Substitutions in a minibinder against a Pseudomonadota nuclease

The target is a nuclease from Pseudomonadota, possibly one domain of a larger protein. Its site consists of strands and adjoining loops, with hydrophobic side chains lying among charged ones.

Target sequence: MLAQGRVVGVSDGDTLTVLGSNKRNYKIRLQGIDAPETKQAHGQKCKEMLMTRAVNLTADVEAYKLDRYGRVVAKITVEGNDVALEQIKAGCGWHYSAYAKEQSANDQAAYAAAEKQARKSKRGLWRDKEPQAPWDFRKQQP

Starting binder sequence: MEEEREEYYLRILRRLSNQAEEFAKRAETSTNGKARRRARELLEILLDFLEMVKSSTKSEKIIEEIERILKKYRR

Computed backbone of the complex, before any changes:
């Protein structure tokens, strides 16, 4: 859904907060990406990169659904750029199907290609020989 | 604006309307009090977000669809 708001915070590499025109905060879960957890290798750097792309800027919000936590699952565009796609290009996330179910075919293809290129170019987290996926990291947590 | 983009958003609104129906049904019929409260909370978040979208768009078709959803579930 097309709405606009100002990005007022970033929780991690795939979650941010948008202040809507109705003065309410909306927690946004970025579509199609799973970023390293904040305690995981690259997590803090990828969070800070998302902050640089988005904080204090106007975001176009294309909402797809609410998740069970009350987060708006969405594509976020800032200054004409899909921020989740740019994070993947920079090696700051995996293209992740659990939040990709509602993605358009074009976006799914673009995210997959961006991950492949980031892996090939050893960008960001792909500099690690065996980078641990966030879903595997979460399973190791007690 | 592009009519293709408008149709894409109308498809998304239909999905969100289905989600509102699921939350509303759960809020009324679940035997679990926590589940009823949670469903009501999720419905409120969704409807508040749709109000923001309505105030942000100039598309008459999108406005009309959002008004239909709000009328049905905001009571």
């Amino acid at each position: 859904m097309l709405a606009q708001g100002r990005v007022v915070g970033v929780s991690d590499g795939d979650t941010l907060t948008v202040l809507g025109s109705n003065k309410r905060n909306y927690k946004i879960r970025l579509q199609g990406i799973d970023a390293p957890e904040t305690k995981q290798a690259h997590g803090q750097k990828c969070k800070e990169m998302l902050m640089t792309r988005a904080v204090n800027l106007t975001a176009d919000v294309e909402a797809y659904k609410l998740d069970r936590y009350g987060r708006v699952v969405a594509k976020i565009t800032v200054e004409g750029n899909d921020v989740a796609l740019e994070q993947i290009k920079a090696g700051c996330g995996w293209h992740y199907s659990a939040y990709a179910k509602e993605q358009s075919a074009n976006d799914q293809a673009a995210y997959a290609a961006a991950e492949k290129q980031a892996r090939k170019s050893k960008r960001g987290l792909w500099r690690d020989k065996e980078p641990q996926a966030p879903w595997d990291f979460r399973k190791q947590q007690p | 604006m592009e009519e293709e983009r408008e149709e894409y958003y109308l498809r998304i609104l239909r999905r969100l309307s289905n989600q509102a129906e699921e939350f509303a049904k759960r809020a009324e019929t679940s035997t679990n009090g926590k589940a009823r409260r949670r469903a009501r909370e999720l419905l409120e978040i969704l409807l508040d977000f749709l109000e923001m979208v309505k105030s942000s768009t100039k598309s008459e078709k999108i406005i009309e669809e959002i008004e239909r959803i709000l009328k049905k579930y905001r009571r």

The 75-residue binder meets the site mainly through its first two helices. All structures and outcomes here are computed, and remain unverified by experiment. Each trial alters the best design so far, called the reference, which is replaced only when a variant scores above it. Substituted residues belong to the binder, and the partners they contact belong to the target.

Trial 1 puts methionine in place of Leu13, which touches Met1, and tyrosine in place of Asp48, which forms a salt bridge with Arg24. The variant scores level with the reference. Met13 keeps the old contact, while Tyr48 lies against Gly20, Asn22 and Tyr26 and hydrogen-bonds to Ser21. These gains may offset the lost bridge and the binder's Met52 leaving Gly20 and Asn22.

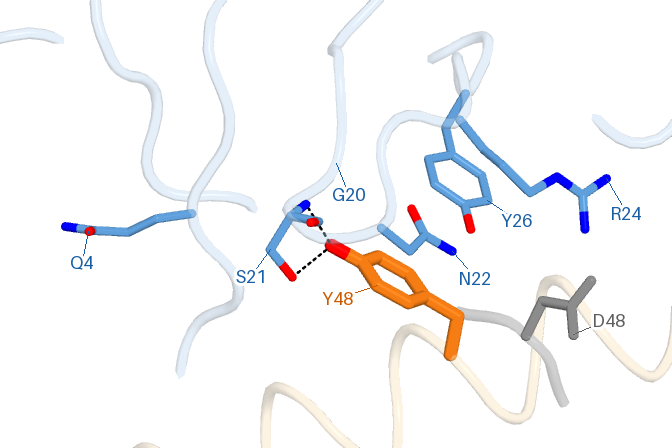
Tyrosine in place of Asp48 near the target's Ser21, Arg24 and Tyr26, with the old side chain gray, the new one orange and the target blue. The close-ups each come from a single predicted structure, whose polar contacts are dashed; the text counts only contacts that most of the models share.

Trial 2 has isoleucine in place of Leu16, lysine in place of Leu42 and arginine in place of Asp48. The old residues contact Lys65, Leu66 and Arg24, respectively. This combination scores below the reference. Ile16 shifts to Met1 and Tyr64, Lys42 leaves Leu66 for Arg68, and Arg48 sits close to Arg24. Charge repulsion and lost hydrophobic packing are both plausible causes.

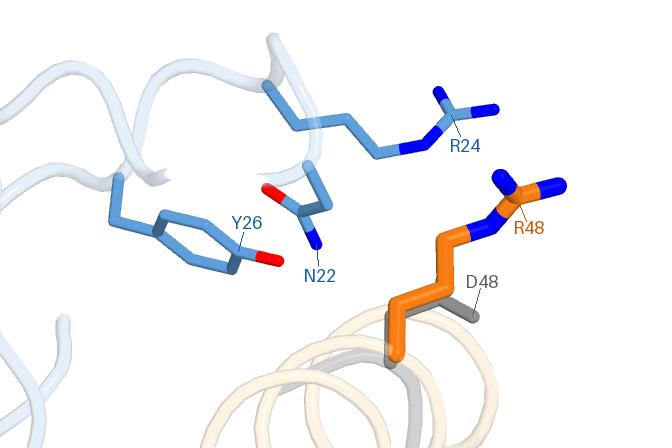
Arginine in place of Asp48, with the target's Asn22, Arg24 and Tyr26.

Trial 3 puts methionine in place of Ile62, a third-helix residue that grazes Met1. It scores above the reference and is carried forward. Met62 only brushes Leu2, and a few contacts elsewhere disappear, so the contacts do not explain the gain.

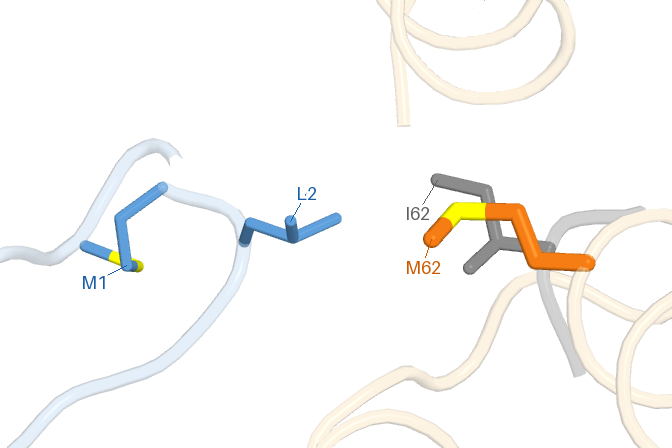
Methionine in place of Ile62, with the target's Met1 and Leu2.

Trial 4 combines arginine in place of Leu16, now in faint contact with Tyr64 and Lys65, and leucine in place of Val53, which rests on Leu2. The pair scores far below the reference. Arg16 packs against Tyr64, Leu53 stays on Leu2, and the binder's Tyr8 loses the target's Glu62. Either substitution could be responsible.

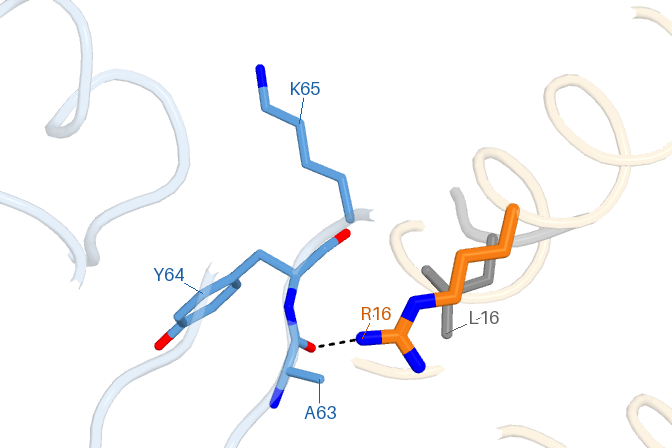
Arginine in place of Leu16, with the target's Ala63, Tyr64 and Lys65.

Trial 5 tests arginine in place of Leu16 alone, at the same edge of Tyr64 and Lys65. It too scores far below the reference, so this substitution is enough to cause a large drop. Arg16 touches Met1 and Lys65 and bonds to the Tyr64 backbone, but the binder's Tyr8 and Tyr9 lose hydrogen bonds. A positive charge beside Lys65 probably suits the first helix poorly.

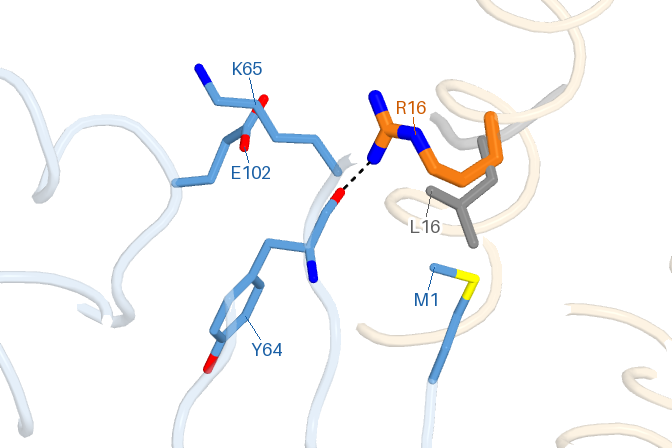
Arginine in place of Leu16, with the target's Met1, Tyr64, Lys65 and Glu102.

Trial 6 introduces asparagine in place of Asp48, still bridged to Arg24, and leucine in place of Met52, which lies on Gly20, Asn22 and Tyr26. Scoring above the reference, this design replaces it. Asn48 stays against Arg24 and makes a backbone hydrogen bond with Tyr26, while Leu52 adds Ala3 to the old contacts. Branched leucine may fit the patch better, although neither substitution is tested alone. The salt bridge appears dispensable.

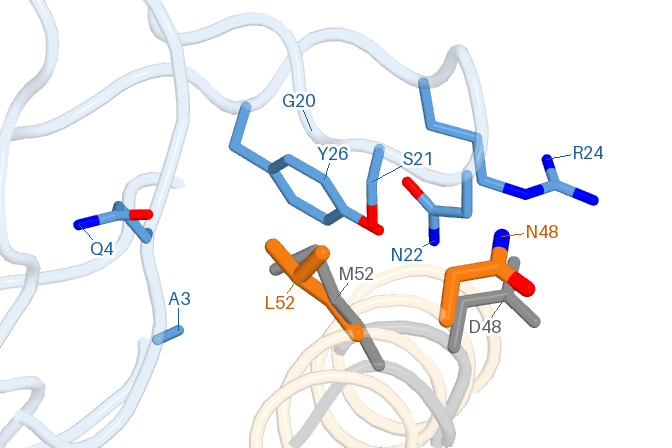
Leucine in place of Met52 and asparagine in place of Asp48, with target residues including Ala3, Arg24 and Tyr26.

Trial 7 changes the first helix, with arginine in place of Tyr8, aspartate in place of Arg15 and tyrosine in place of Leu16. Tyr8 hydrogen-bonds to Glu62, Arg15 bonds to the Tyr64 backbone, and Leu16 touches Lys65. The result scores below the reference. Arg8 forms a salt bridge with Glu62 and Tyr16 stays on Lys65, but Asp15 has no lasting contact. Losing arginine's reach to the backbone may contribute.

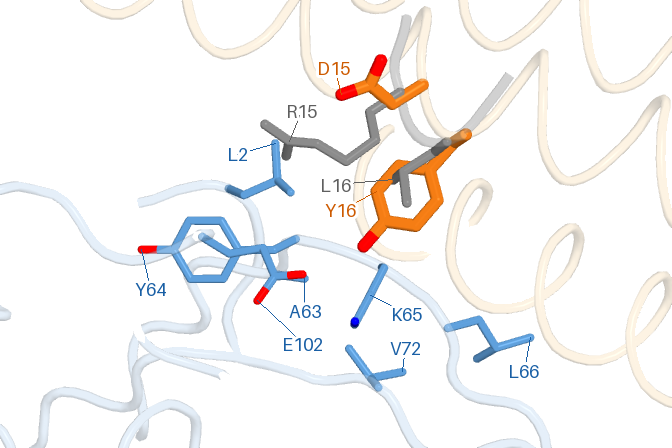
Tyrosine in place of Leu16 and aspartate in place of Arg15, with target residues including Tyr64, Lys65 and Glu102.

Trial 8 places threonine in place of Ile12, phenylalanine in place of Leu16 and glutamine in place of Ser56. Ile12 skims Leu2, Glu62 and Ala63, Leu16 touches Lys65, and Ser56 touches Ala3. The variant scores above the reference, and all three substitutions are retained. Thr12 remains marginal, Phe16 covers Ala63 and Lys65, and Gln56 packs against Gln4 and bonds to its backbone. The binder's Tyr9 takes over Glu62 from Tyr8. The broad ring and the longer amide may both help, but their shares are unknown.

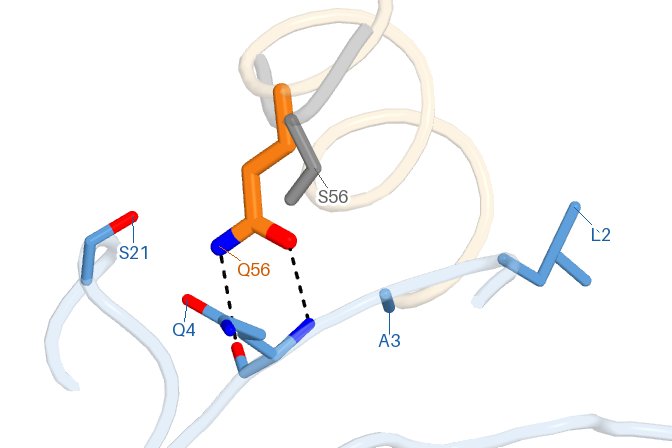
Glutamine in place of Ser56, with the target's Leu2, Ala3, Gln4 and Ser21.

Trial 9 puts lysine in place of Tyr8, which now hardly reaches Glu62. It scores about even with the reference. Lys8 forms a salt bridge with Glu62, but such a pair may gain little over contact with water.

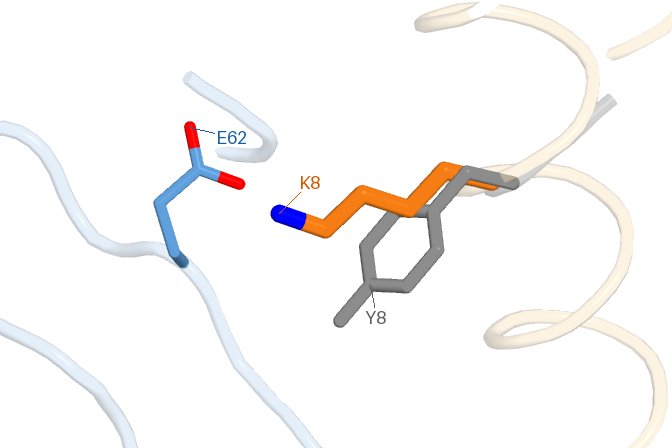
Lysine in place of Tyr8, with the target's Glu62.

Trial 10 uses histidine in place of Arg38, which hydrogen-bonds to the Tyr69 backbone. The design scores neither above nor below the reference. His38 bonds to the Arg68 backbone instead, apparently an equivalent hold on the same loop.

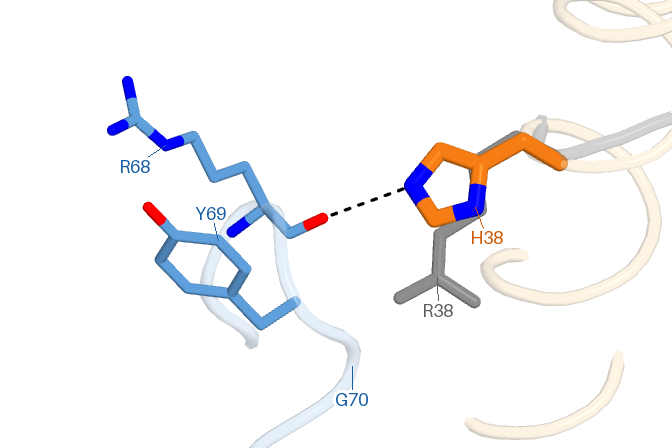
Histidine in place of Arg38, with the target's Arg68, Tyr69 and Gly70.

Trial 11 pairs alanine in place of Leu43 with lysine in place of Glu60. Neither old residue has a steady partner on the target. The pair scores much like the reference. The new residues also stay clear of the target, which likely accounts for the tie.

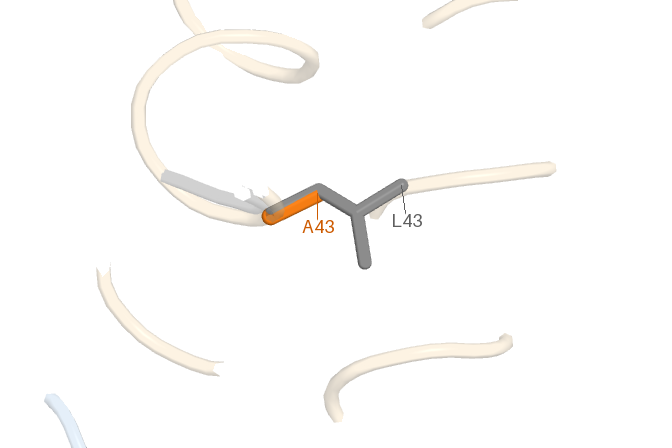
Alanine in place of Leu43, with no target residue close enough to draw.

Trial 12 puts phenylalanine in place of Val53, which contacts Leu2. This variant scores below the reference. Phe53 keeps that contact, but the binder's Tyr9 loses its hydrogen bonds to Met1 and Glu62 as the first helix gains contact with Tyr64. The bulky ring may disturb the fit around the target's amino terminus.

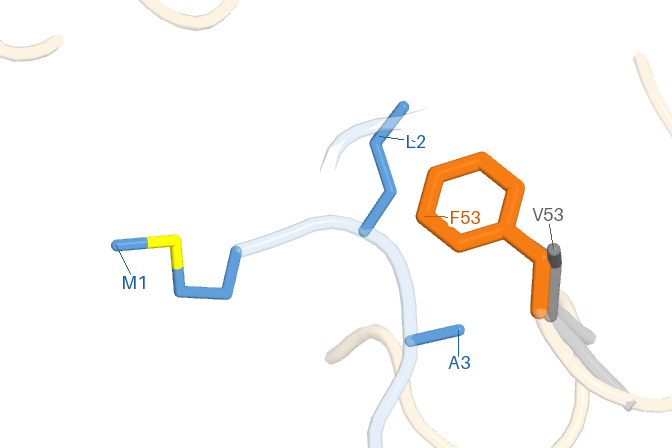
Phenylalanine in place of Val53, with the target's Met1, Leu2 and Ala3.

Trial 13 has arginine in place of Glu41, a residue without a steady target contact. It scores on a par with the reference. Arg41 finds no partner either, and although the binder's Arg38 loses its bond to Tyr69, the charge reversal seems to matter little.

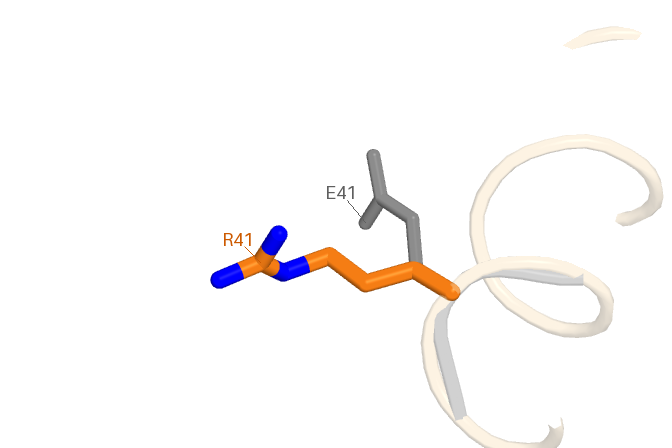
Arginine in place of Glu41, with no target residue within drawing range.

Trial 14 combines glutamate in place of Gln19, leucine in place of Ile45 and arginine in place of Leu52. Gln19 contacts Lys65 and Leu66, Ile45 contacts Leu66, and Leu52 covers Ala3, Gly20, Asn22 and Tyr26. The design scores far below the reference. Glu19 keeps a bond to the Leu66 backbone but stops packing on that residue, and Leu45 moves to Gly70. Arg52 gives up its patch for a bond to the Gln4 backbone. Lost packing in both regions is the likely cause, with no single substitution isolated.

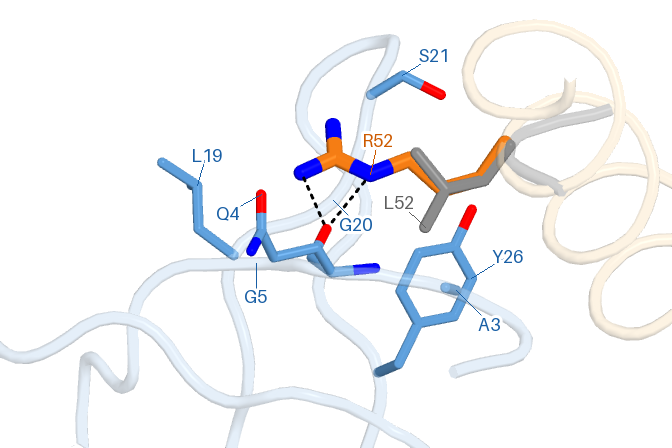
Arginine in place of Leu52, with target residues including Ala3, Gln4, Gly20 and Tyr26.

Trial 15 puts glycine in place of Asn18, which has no steady contact, and valine in place of Leu46, which just reaches Leu66. It scores roughly level with the reference. Gly18 remains off the target, while Val46 packs against Leu66. Any benefit may be small, or offset by glycine's weak preference for helices.

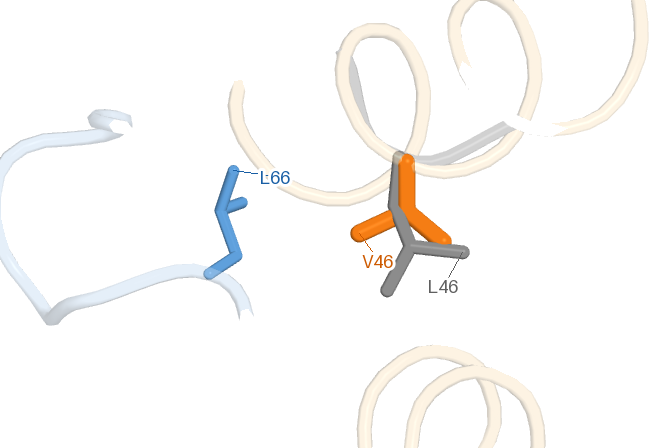
Valine in place of Leu46, with the target's Leu66.

Trial 16 tests alanine in place of Leu43 alone, a position with no lasting target contact. The variant scores about the same as the reference. Ala43 also makes none, suggesting that the interface does not depend on this side chain.

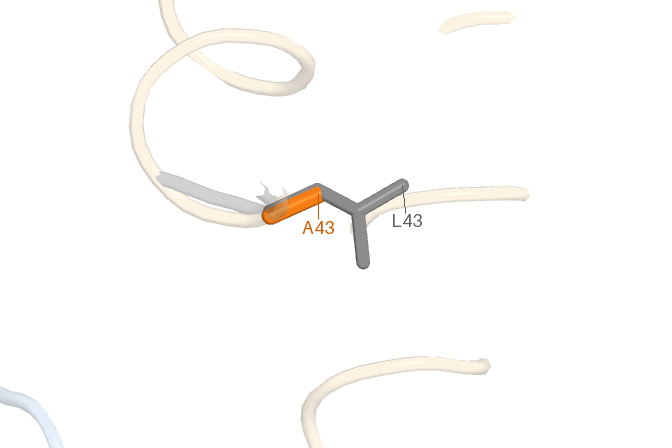
Alanine in place of Leu43, with no target residue near enough to appear.

The best design is the one from trial 8. It differs from the start by Thr12, Phe16, Asn48, Leu52, Gln56 and Met62, scores far above it, and has a confidently predicted interface.

Final binder sequence: MEEEREEYYLRTLRRFSNQAEEFAKRAETSTNGKARRRARELLEILLNFLELVKSQTKSEKMIEEIERILKKYRR

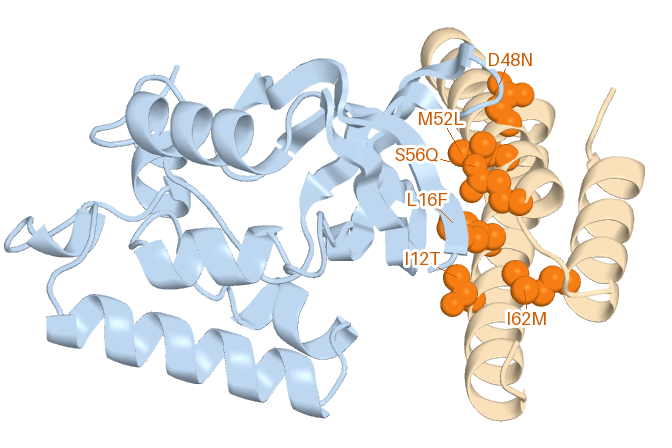
The final complex, with the target pale blue, the binder pale orange and side chains that differ from the start as orange spheres.

The predictions favor a hydrophobic center with polar anchors around it. On the binder, Phe49 covers the target's Ala3, Tyr26, Val61, Ala63 and Val72, with Leu52 on the adjoining patch and a compact Val53 on Leu2. The binder's Phe23, Leu42 and Ile45 surround Leu66, and its Phe16 lies over Ala63 and Lys65. Tyr9, Arg15, Gln19, Arg38, Asn48 and Gln56 supply the binder's hydrogen bonds, mostly to target backbone. Several of these residues, including Phe49, are never varied, so their roles rest on modelled contacts alone.

Salt bridges at binder positions 8 and 48 appear optional, position 38 accepts histidine, and positions 41 and 43 tolerate the changes tried. The predictions argue most clearly against arginine at position 16 and phenylalanine at 53. With less certainty, since these appear only in combinations, they also disfavor positive charge at 42, 48 and 52 and aspartate at 15.